Student: The target is a predicted Zn-dependent protease (DUF2268) from Gammaproteobacteria.

Target sequence: MSQMNLHILNAQKKLTAHCEWLQINLTDTYEQAKRLMPIHSLDVVVKAGKFVIPEKGHLGFCPEAGVIYITVDPENSAFCKNDAHSIERMFVHELHHAVRWTGPGYGSTLGEVLVSEGLAGHFSIELFGGEPEPWESLQSDTIQPYYPQMLENWHRTDYDHNAWFFGTGDLPRWLGYTAGFNLISRYLASSPNLKASMLANINAEELKDFI

Starting minibinder: SREKAVEDMMERIEEMLERIEESGVDDEYTRDVYEYLQGLLDQLEHSDDLTNYELHHIWFIAEFAMDSIRDHLASQ

Backbone model:
Amino acid sequence: MSQMNLHILNAQKKLTAHCEWLQINLTDTYEQAKRLMPIHSLDVVVKAGKFVIPEKGHLGFCPEAGVIYITVDPENSAFCKNDAHSIERMFVHELHHAVRWTGPGYGSTLGEVLVSEGLAGHFSIELFGGEPEPWESLQSDTIQPYYPQMLENWHRTDYDHNAWFFGTGDLPRWLGYTAGFNLISRYLASSPNLKASMLANINAEELKDFI
Amino acid sequence: SREKAVEDMMERIEEMLERIEESGVDDEYTRDVYEYLQGLLDQLEHSDDLTNYELHHIWFIAEFAMDSIRDHLASQ
């Protein structure tokens, strides 16, 4: 039986006011996600820290199948309010990555990375609703000129990752996040009842025709 | 290329560190961000040891940290 081992690092008492809520909320979120995907046993490590997404007050990191690291800032008002299921959306985003690690992995080609991020973003909304994240919400006319280049680079491992996701070259900042999210949107729209949770093991090649 | 992407990010971080130094701002937040960005440079110098996901994560948080300190310095 798969299970989550939750470790809230509270030796310095920075999370005492939040420990019970984090325990209950992350456990409930894990169980909801597990009903939809084959989530394996994992360790979840939560610590206090200030290097988080400022508008959210948290940051998740899933470097491999068996572990997720979560940093929360207990002094950040967005964390404390947790509007729109913010931490739950982040956690299931990372849980989707965790399932992909047991199958095709996060990926090394442009196409694989676009698909991994797009699926994780959609799973957050599948489970908890809400709007796409700001980095998933660039305007269509901003990203449409780059679809030919995306297709050309789809199989490349040597593409300029920084330019595609963070805007260090001639590409718009967040391009890859939005393009990946929109690509998955088009794929899901092609067949009734498709959900990001059902696609945890899909190969990126299946998505290429929906660019 | 991966190598070029790493070099570009290191250059951006180094430029931000220089901007912090030139600003003369010396509060706790600015010092913490400065040290954090130095740590990211150290990780990037050994980027061959990082997976694509780890590198992606480093860049994701670096972007928010740099945006935040840029706004902080501008408000001083």

Tutor: All structures and binding outcomes here are predictions, with no experimental measurements behind them.

Student: With the starting design as the template, what does W59F+F64W do?

Tutor: Both sit in binder helix 3, where Trp59 contacts target His161, Asn162 and Phe166, and Phe64 meets target Ile53, Pro54, Trp135 and Trp174. Predicted binding is reduced. No reliable pose emerges, so either change in ring size could be responsible.

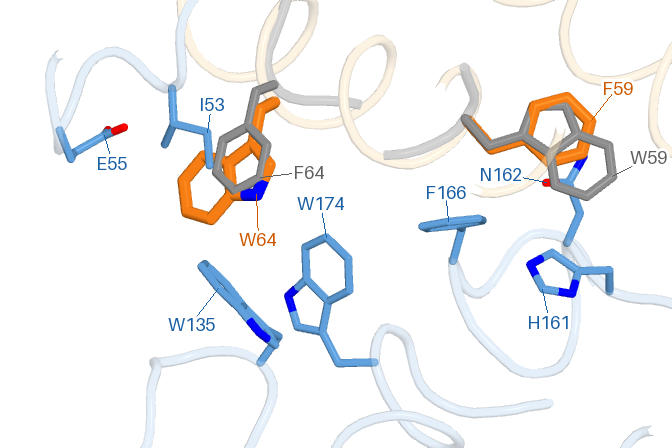
W59F+F64W near target Ile53, Trp135, His161, Phe166 and Trp174, with old side chains gray, new ones orange and target residues blue. Only one of the repeated predictions is pictured each time, with dashes for its possible hydrogen bonds; some don't hold up in repeat predictions, and the text doesn't count them.

Student: What about R12H+F60I?

Tutor: Binder Arg12 in helix 1 touches target Thr168, while Phe60 in helix 3 nestles among target Ile53, Leu59, Trp135, Phe166, Trp174 and Tyr177. The variant ranks far lower and cannot be placed confidently. Isoleucine may fit that hydrophobic pocket poorly, though R12H could contribute.

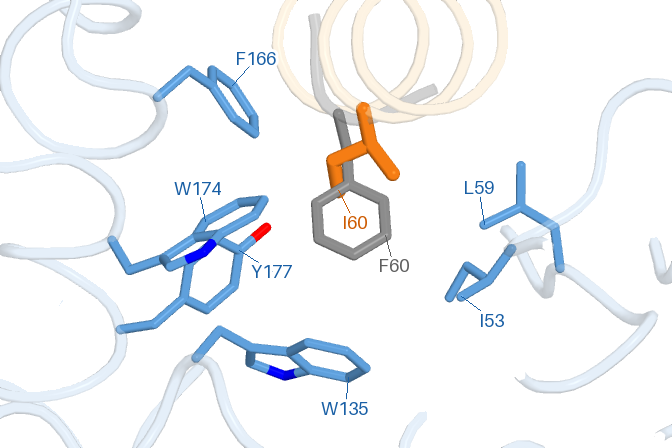
F60I among target Ile53, Leu59, Trp135, Phe166, Trp174 and Tyr177.

Student: And D8N+H57Y?

Tutor: Binder Asp8 in helix 1 lies near the similarly charged target Asp160, and His57 in helix 3 rests against target Leu59 and Phe61. The predicted effect is negative, with an uncertain pose. Perhaps the larger tyrosine costs more than relieving the repulsion gains.

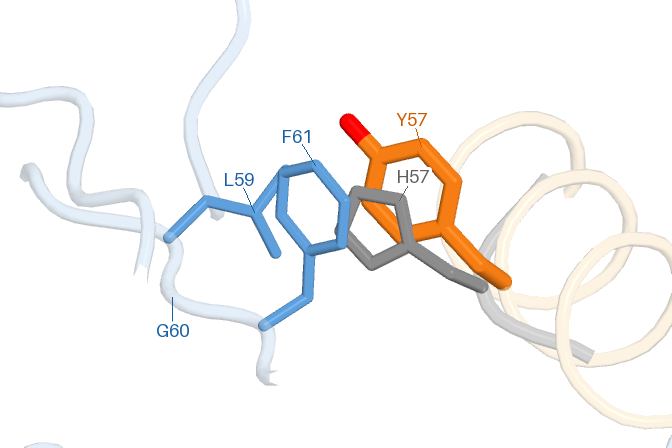
H57Y beside target Leu59, Gly60 and Phe61.

Student: How does R12Q+F64R fare?

Tutor: It replaces the arginine touching target Thr168 and the ring against target Ile53, Pro54, Trp135 and Trp174. It underperforms in silico. There is no dependable pose, but a charged side chain plausibly suits that nonpolar patch poorly.

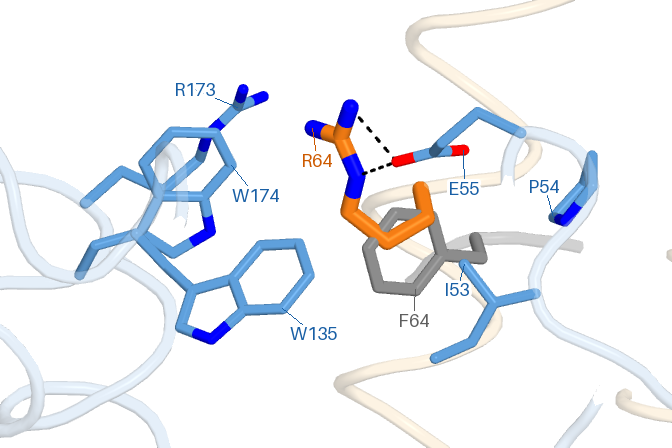
F64R near target Ile53, Pro54, Trp135, Arg173 and Trp174.

Student: What happens with A5N+D32E?

Tutor: The backbone of binder Ala5 in helix 1 hydrogen-bonds to target Asn162, and Asp32 in helix 2 forms a salt bridge with target Lys50. Predicted binding is essentially unchanged, so the template stays. The new Asn5 hydrogen-bonds to the backbone of target Tyr159 and His161, while Glu32 only grazes target Lys50 and Phe51. Gain and loss may cancel.

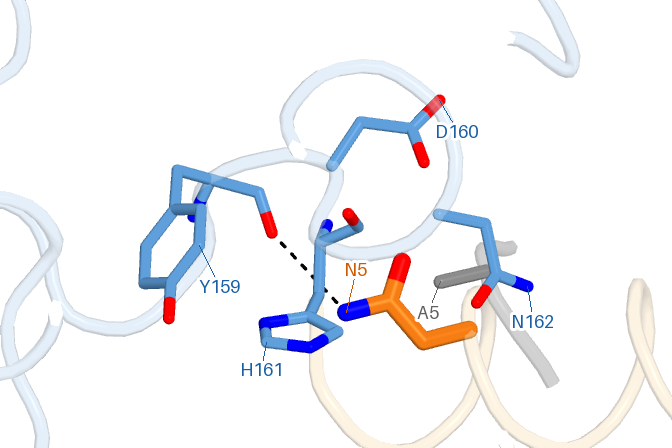
A5N beside target Tyr159, Asp160, His161 and Asn162.

Student: And Y53M+H57M?

Tutor: Binder Tyr53 in helix 3 contacts target Phe61, Cys62, Pro63, His97, Trp101 and Tyr106, hydrogen-bonding to Glu94 and the Cys62 backbone. Binder His57 lies on target Leu59 and Phe61. The pair is predicted to destabilize the complex, and its placement is unclear. Methionine lacks tyrosine's ring and hydroxyl, a likely cost, although His57 is lost too.

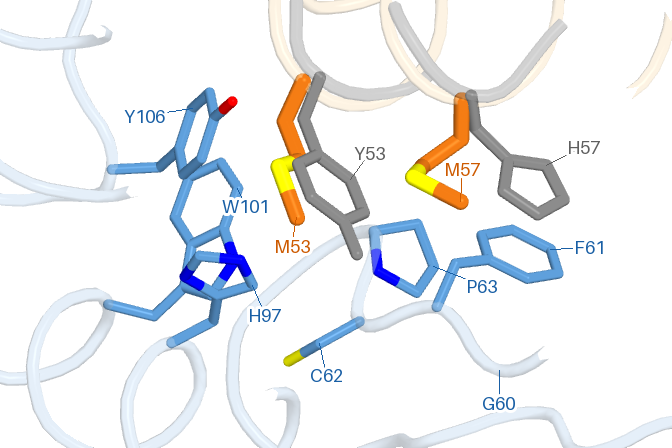
Y53M+H57M near target Phe61, Cys62, Pro63, His97, Trp101 and Tyr106.

Student: What does Y36V+I61M do?

Tutor: Binder Tyr36 in helix 2 leans on target Phe51, and Ile61 in helix 3 on target Leu59. This variant ranks lower. Both contacts persist and Met61 also reaches Phe51, but binder Ala5 loses its hydrogen bond to target Asn162. Altered packing may shift the binder subtly.

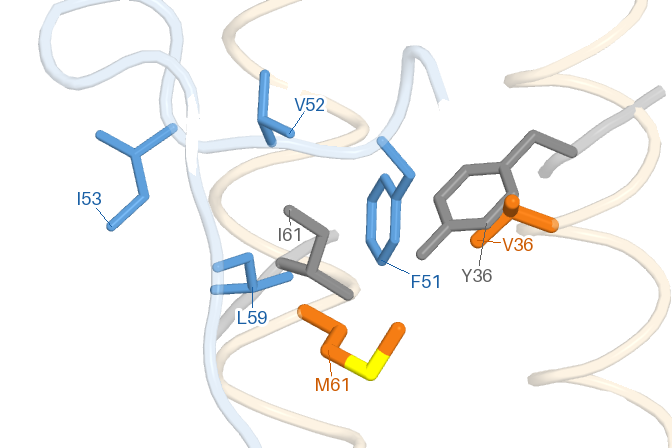
Y36V+I61M near target Phe51, Val52, Ile53 and Leu59.

Student: How about E54R+F60I?

Tutor: In binder helix 3, Glu54 touches target Phe61, and Phe60 fills the hydrophobic pocket. The predicted effect is strongly negative, leaving no trustworthy pose. A second large drop involving F60I casts suspicion on it, without isolating it.

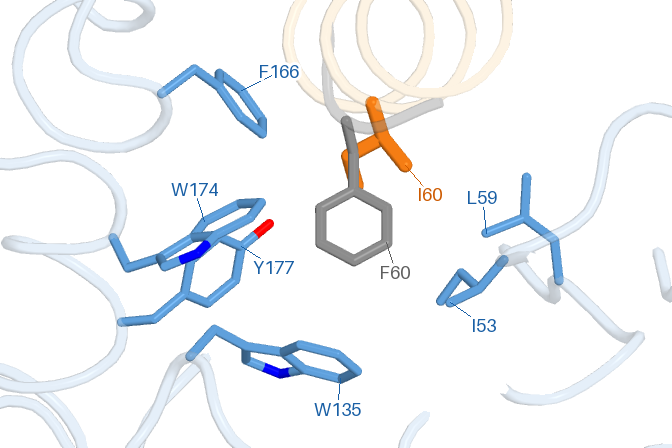
F60I surrounded by target Ile53, Leu59, Trp135, Phe166, Trp174 and Tyr177.

Student: And R2H+Y53L?

Tutor: Binder Arg2 in helix 1 has no lasting target contact, whereas Tyr53 has its aromatic neighbors and bonds to target Cys62 and Glu94. Predicted binding is reduced, and the geometry is unresolved. Together with the methionine variant, this suggests that hydrophobicity alone cannot replace Tyr53.

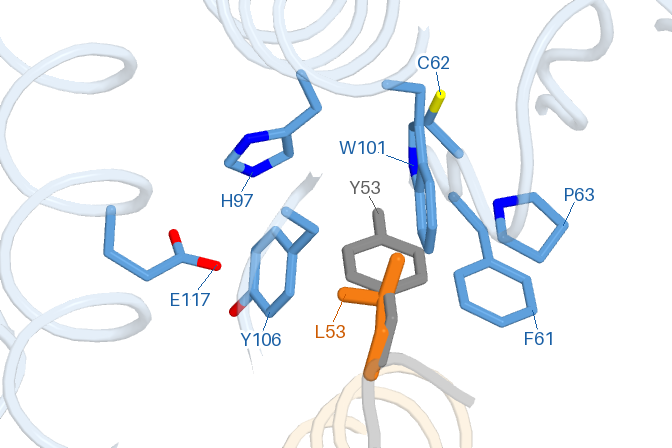
Y53L near target Phe61, Cys62, Pro63, His97, Trp101 and Tyr106.

Student: What comes of Y36H+F60V?

Tutor: It replaces the binder's tyrosine on target Phe51 and its phenylalanine in the pocket. The variant greatly underperforms in silico, with no convincing pose. Valine, like isoleucine, branches at the beta carbon, which may suit both helix and pocket poorly; Y36H may add to the loss.

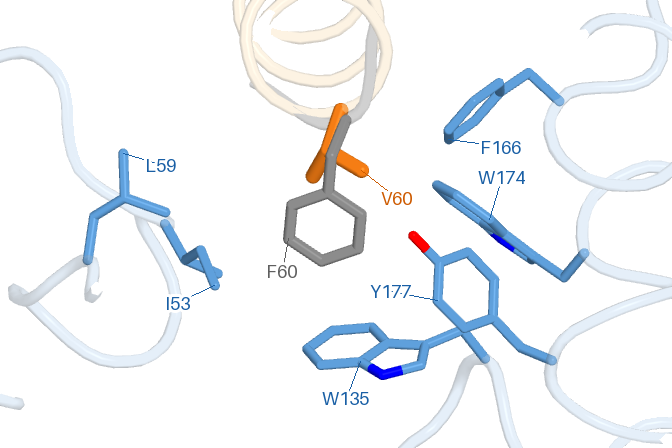
F60V, laid onto the template's pose, among target Ile53, Leu59, Phe166, Trp174 and Tyr177.

Student: What about A5D+D32E?

Tutor: The template is still the starting design, with Ala5 bonded to target Asn162 and Asp32 paired with target Lys50. Predicted binding is improved, and this becomes the template. Binder Asp5 keeps the Asn162 bond and adds one to the backbone of target His161, despite the nearby negative charge of target Asp160. Binder Glu32 only brushes Lys50, and Ile61 gains contact with target Phe51. Since A5N+D32E made no difference, aspartate appears preferable to asparagine here, perhaps as a stronger hydrogen-bond acceptor that also suits the start of a helix.

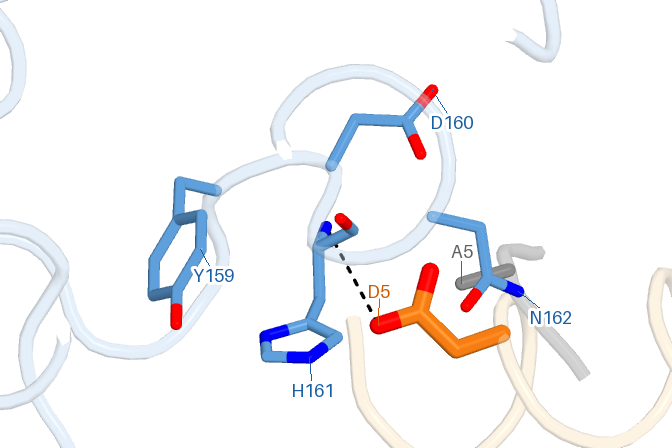
A5D beside target Tyr159, Asp160, His161 and Asn162.

Student: How does E63M+F64W fare?

Tutor: In binder helix 3, Glu63 touches target Phe166 and forms a salt bridge with Arg173, while Phe64 covers target Ile53, Pro54, Trp135 and Trp174. The variant ranks higher and becomes the template. Met63 keeps the Phe166 contact without the salt bridge, Trp64 retains the same partners, and binder Arg12 gains a hydrogen bond to the backbone of target Thr168. More nonpolar surface may explain the gain. F64W also appeared in the lower-ranking W59F+F64W, so its context seems to matter.

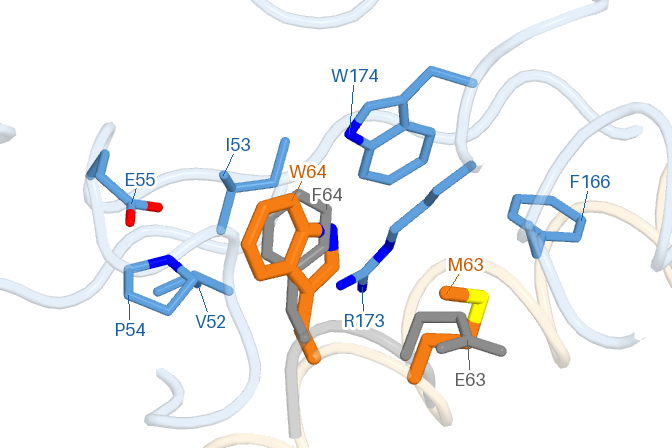
E63M+F64W near target Ile53, Pro54, Phe166, Arg173 and Trp174.

Student: And N52L+I61S?

Tutor: Binder Asn52, in the loop before helix 3, skims target Gly107 and Ser108; Ile61 contacts target Phe51, Val52 and Leu59. The predicted effect is strongly positive, giving a new template. Leu52 settles against target Ser108 and His161, and binder Trp59 regains contact with His161, while Ser61 hardly reaches target Leu59. Better packing around His161 may outweigh the lost isoleucine contacts, but neither substitution is tested alone.

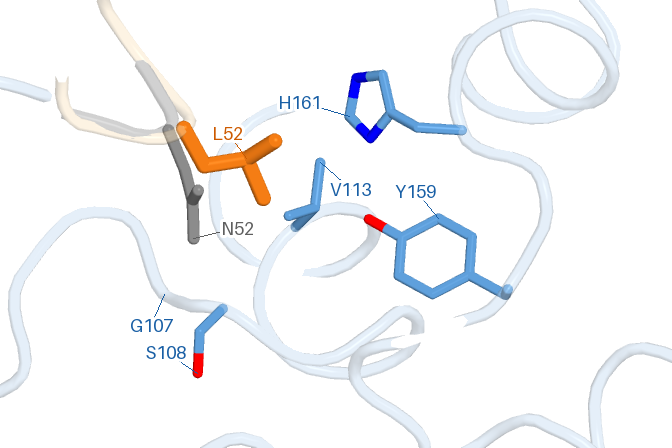
N52L near target Gly107, Ser108, Val113, Tyr159 and His161.

Student: What does D48E+F60L do?

Tutor: Binder Asp48, in a loop, has no consistent target partner; Phe60 now contacts target Ile53, Leu59, Phe166, Trp174 and Tyr177. The variant ranks about level, and the template is kept. Glu48 also finds no partner, and Leu60 retains only Phe166 and Trp174, so the contacts do not explain the tolerance. Leucine may fit the helix better than isoleucine or valine, or this template may be more forgiving.

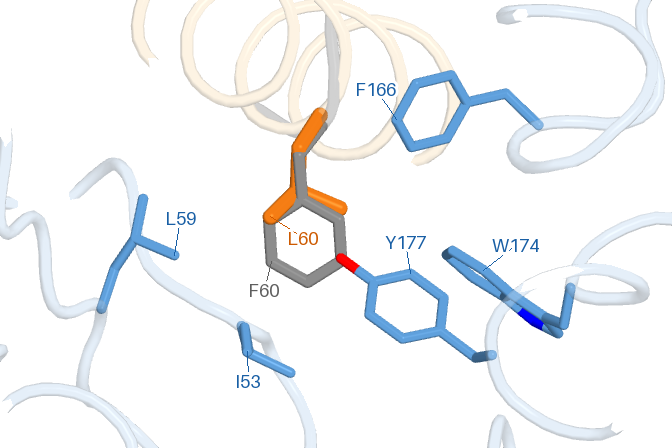
F60L among target Ile53, Leu59, Phe166, Trp174 and Tyr177.

Student: What about E32F+L52S?

Tutor: In this template, binder Glu32 forms a salt bridge with target Lys50, and Leu52 lies against target Ser108 and His161. Predicted binding is sharply reduced. The binder adopts a different pose, where Phe32 has no stable contact and Ser52 hydrogen-bonds to the backbone of target Thr157 and Tyr159. Losing the leucine packing, the salt bridge or both probably undermines the original arrangement.

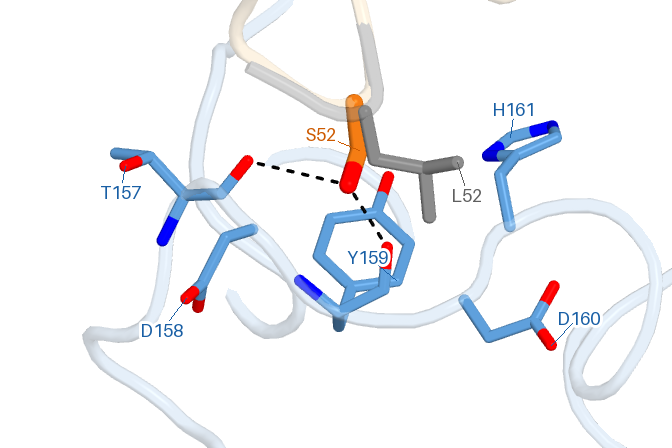
L52S, with the old binder laid onto the new pose, near target Thr157, Asp158, Tyr159 and His161.

Student: Which design ranks highest overall?

Tutor: The one carrying A5D+D32E+N52L+I61S+E63M+F64W, which far outperforms the start in silico and has a confidently predicted interface.

Its sequence: SREKDVEDMMERIEEMLERIEESGVDDEYTREVYEYLQGLLDQLEHSDDLTLYELHHIWFSAMWAMDSIRDHLASQ

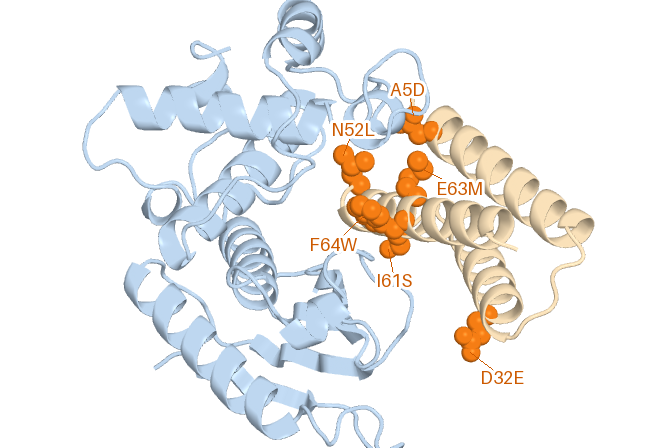
The final complex, with the target pale blue, the binder pale orange and side chains that differ from the start as orange spheres.

Student: What does this target want from a binder?

Tutor: The predictions favor an aromatic-rich helix 3. Binder Tyr53 supplies a ring and hydrogen bonds to target Cys62 and Glu94. Binder His56, never varied, bonds to target His161 and Tyr177, and His57 covers target Leu59 and Phe61. Binder Trp59, Phe60, Met63 and Trp64 provide large nonpolar side chains for the surface around target Phe166 and Trp174, with leucine tolerated at 60 in the final background.

Around that core, they favor binder Leu52 and Asp5 beside target His161, and accept a small serine at 61. Acidic binder residues at 32 and 67 pair with target Lys50 and Arg173.

They disfavor variants with beta-branched residues at 60, nonaromatic residues at 53, arginine at 64, or serine at 52 combined with phenylalanine at 32. Because the substitutions come in pairs, most of these single-position preferences remain inferences.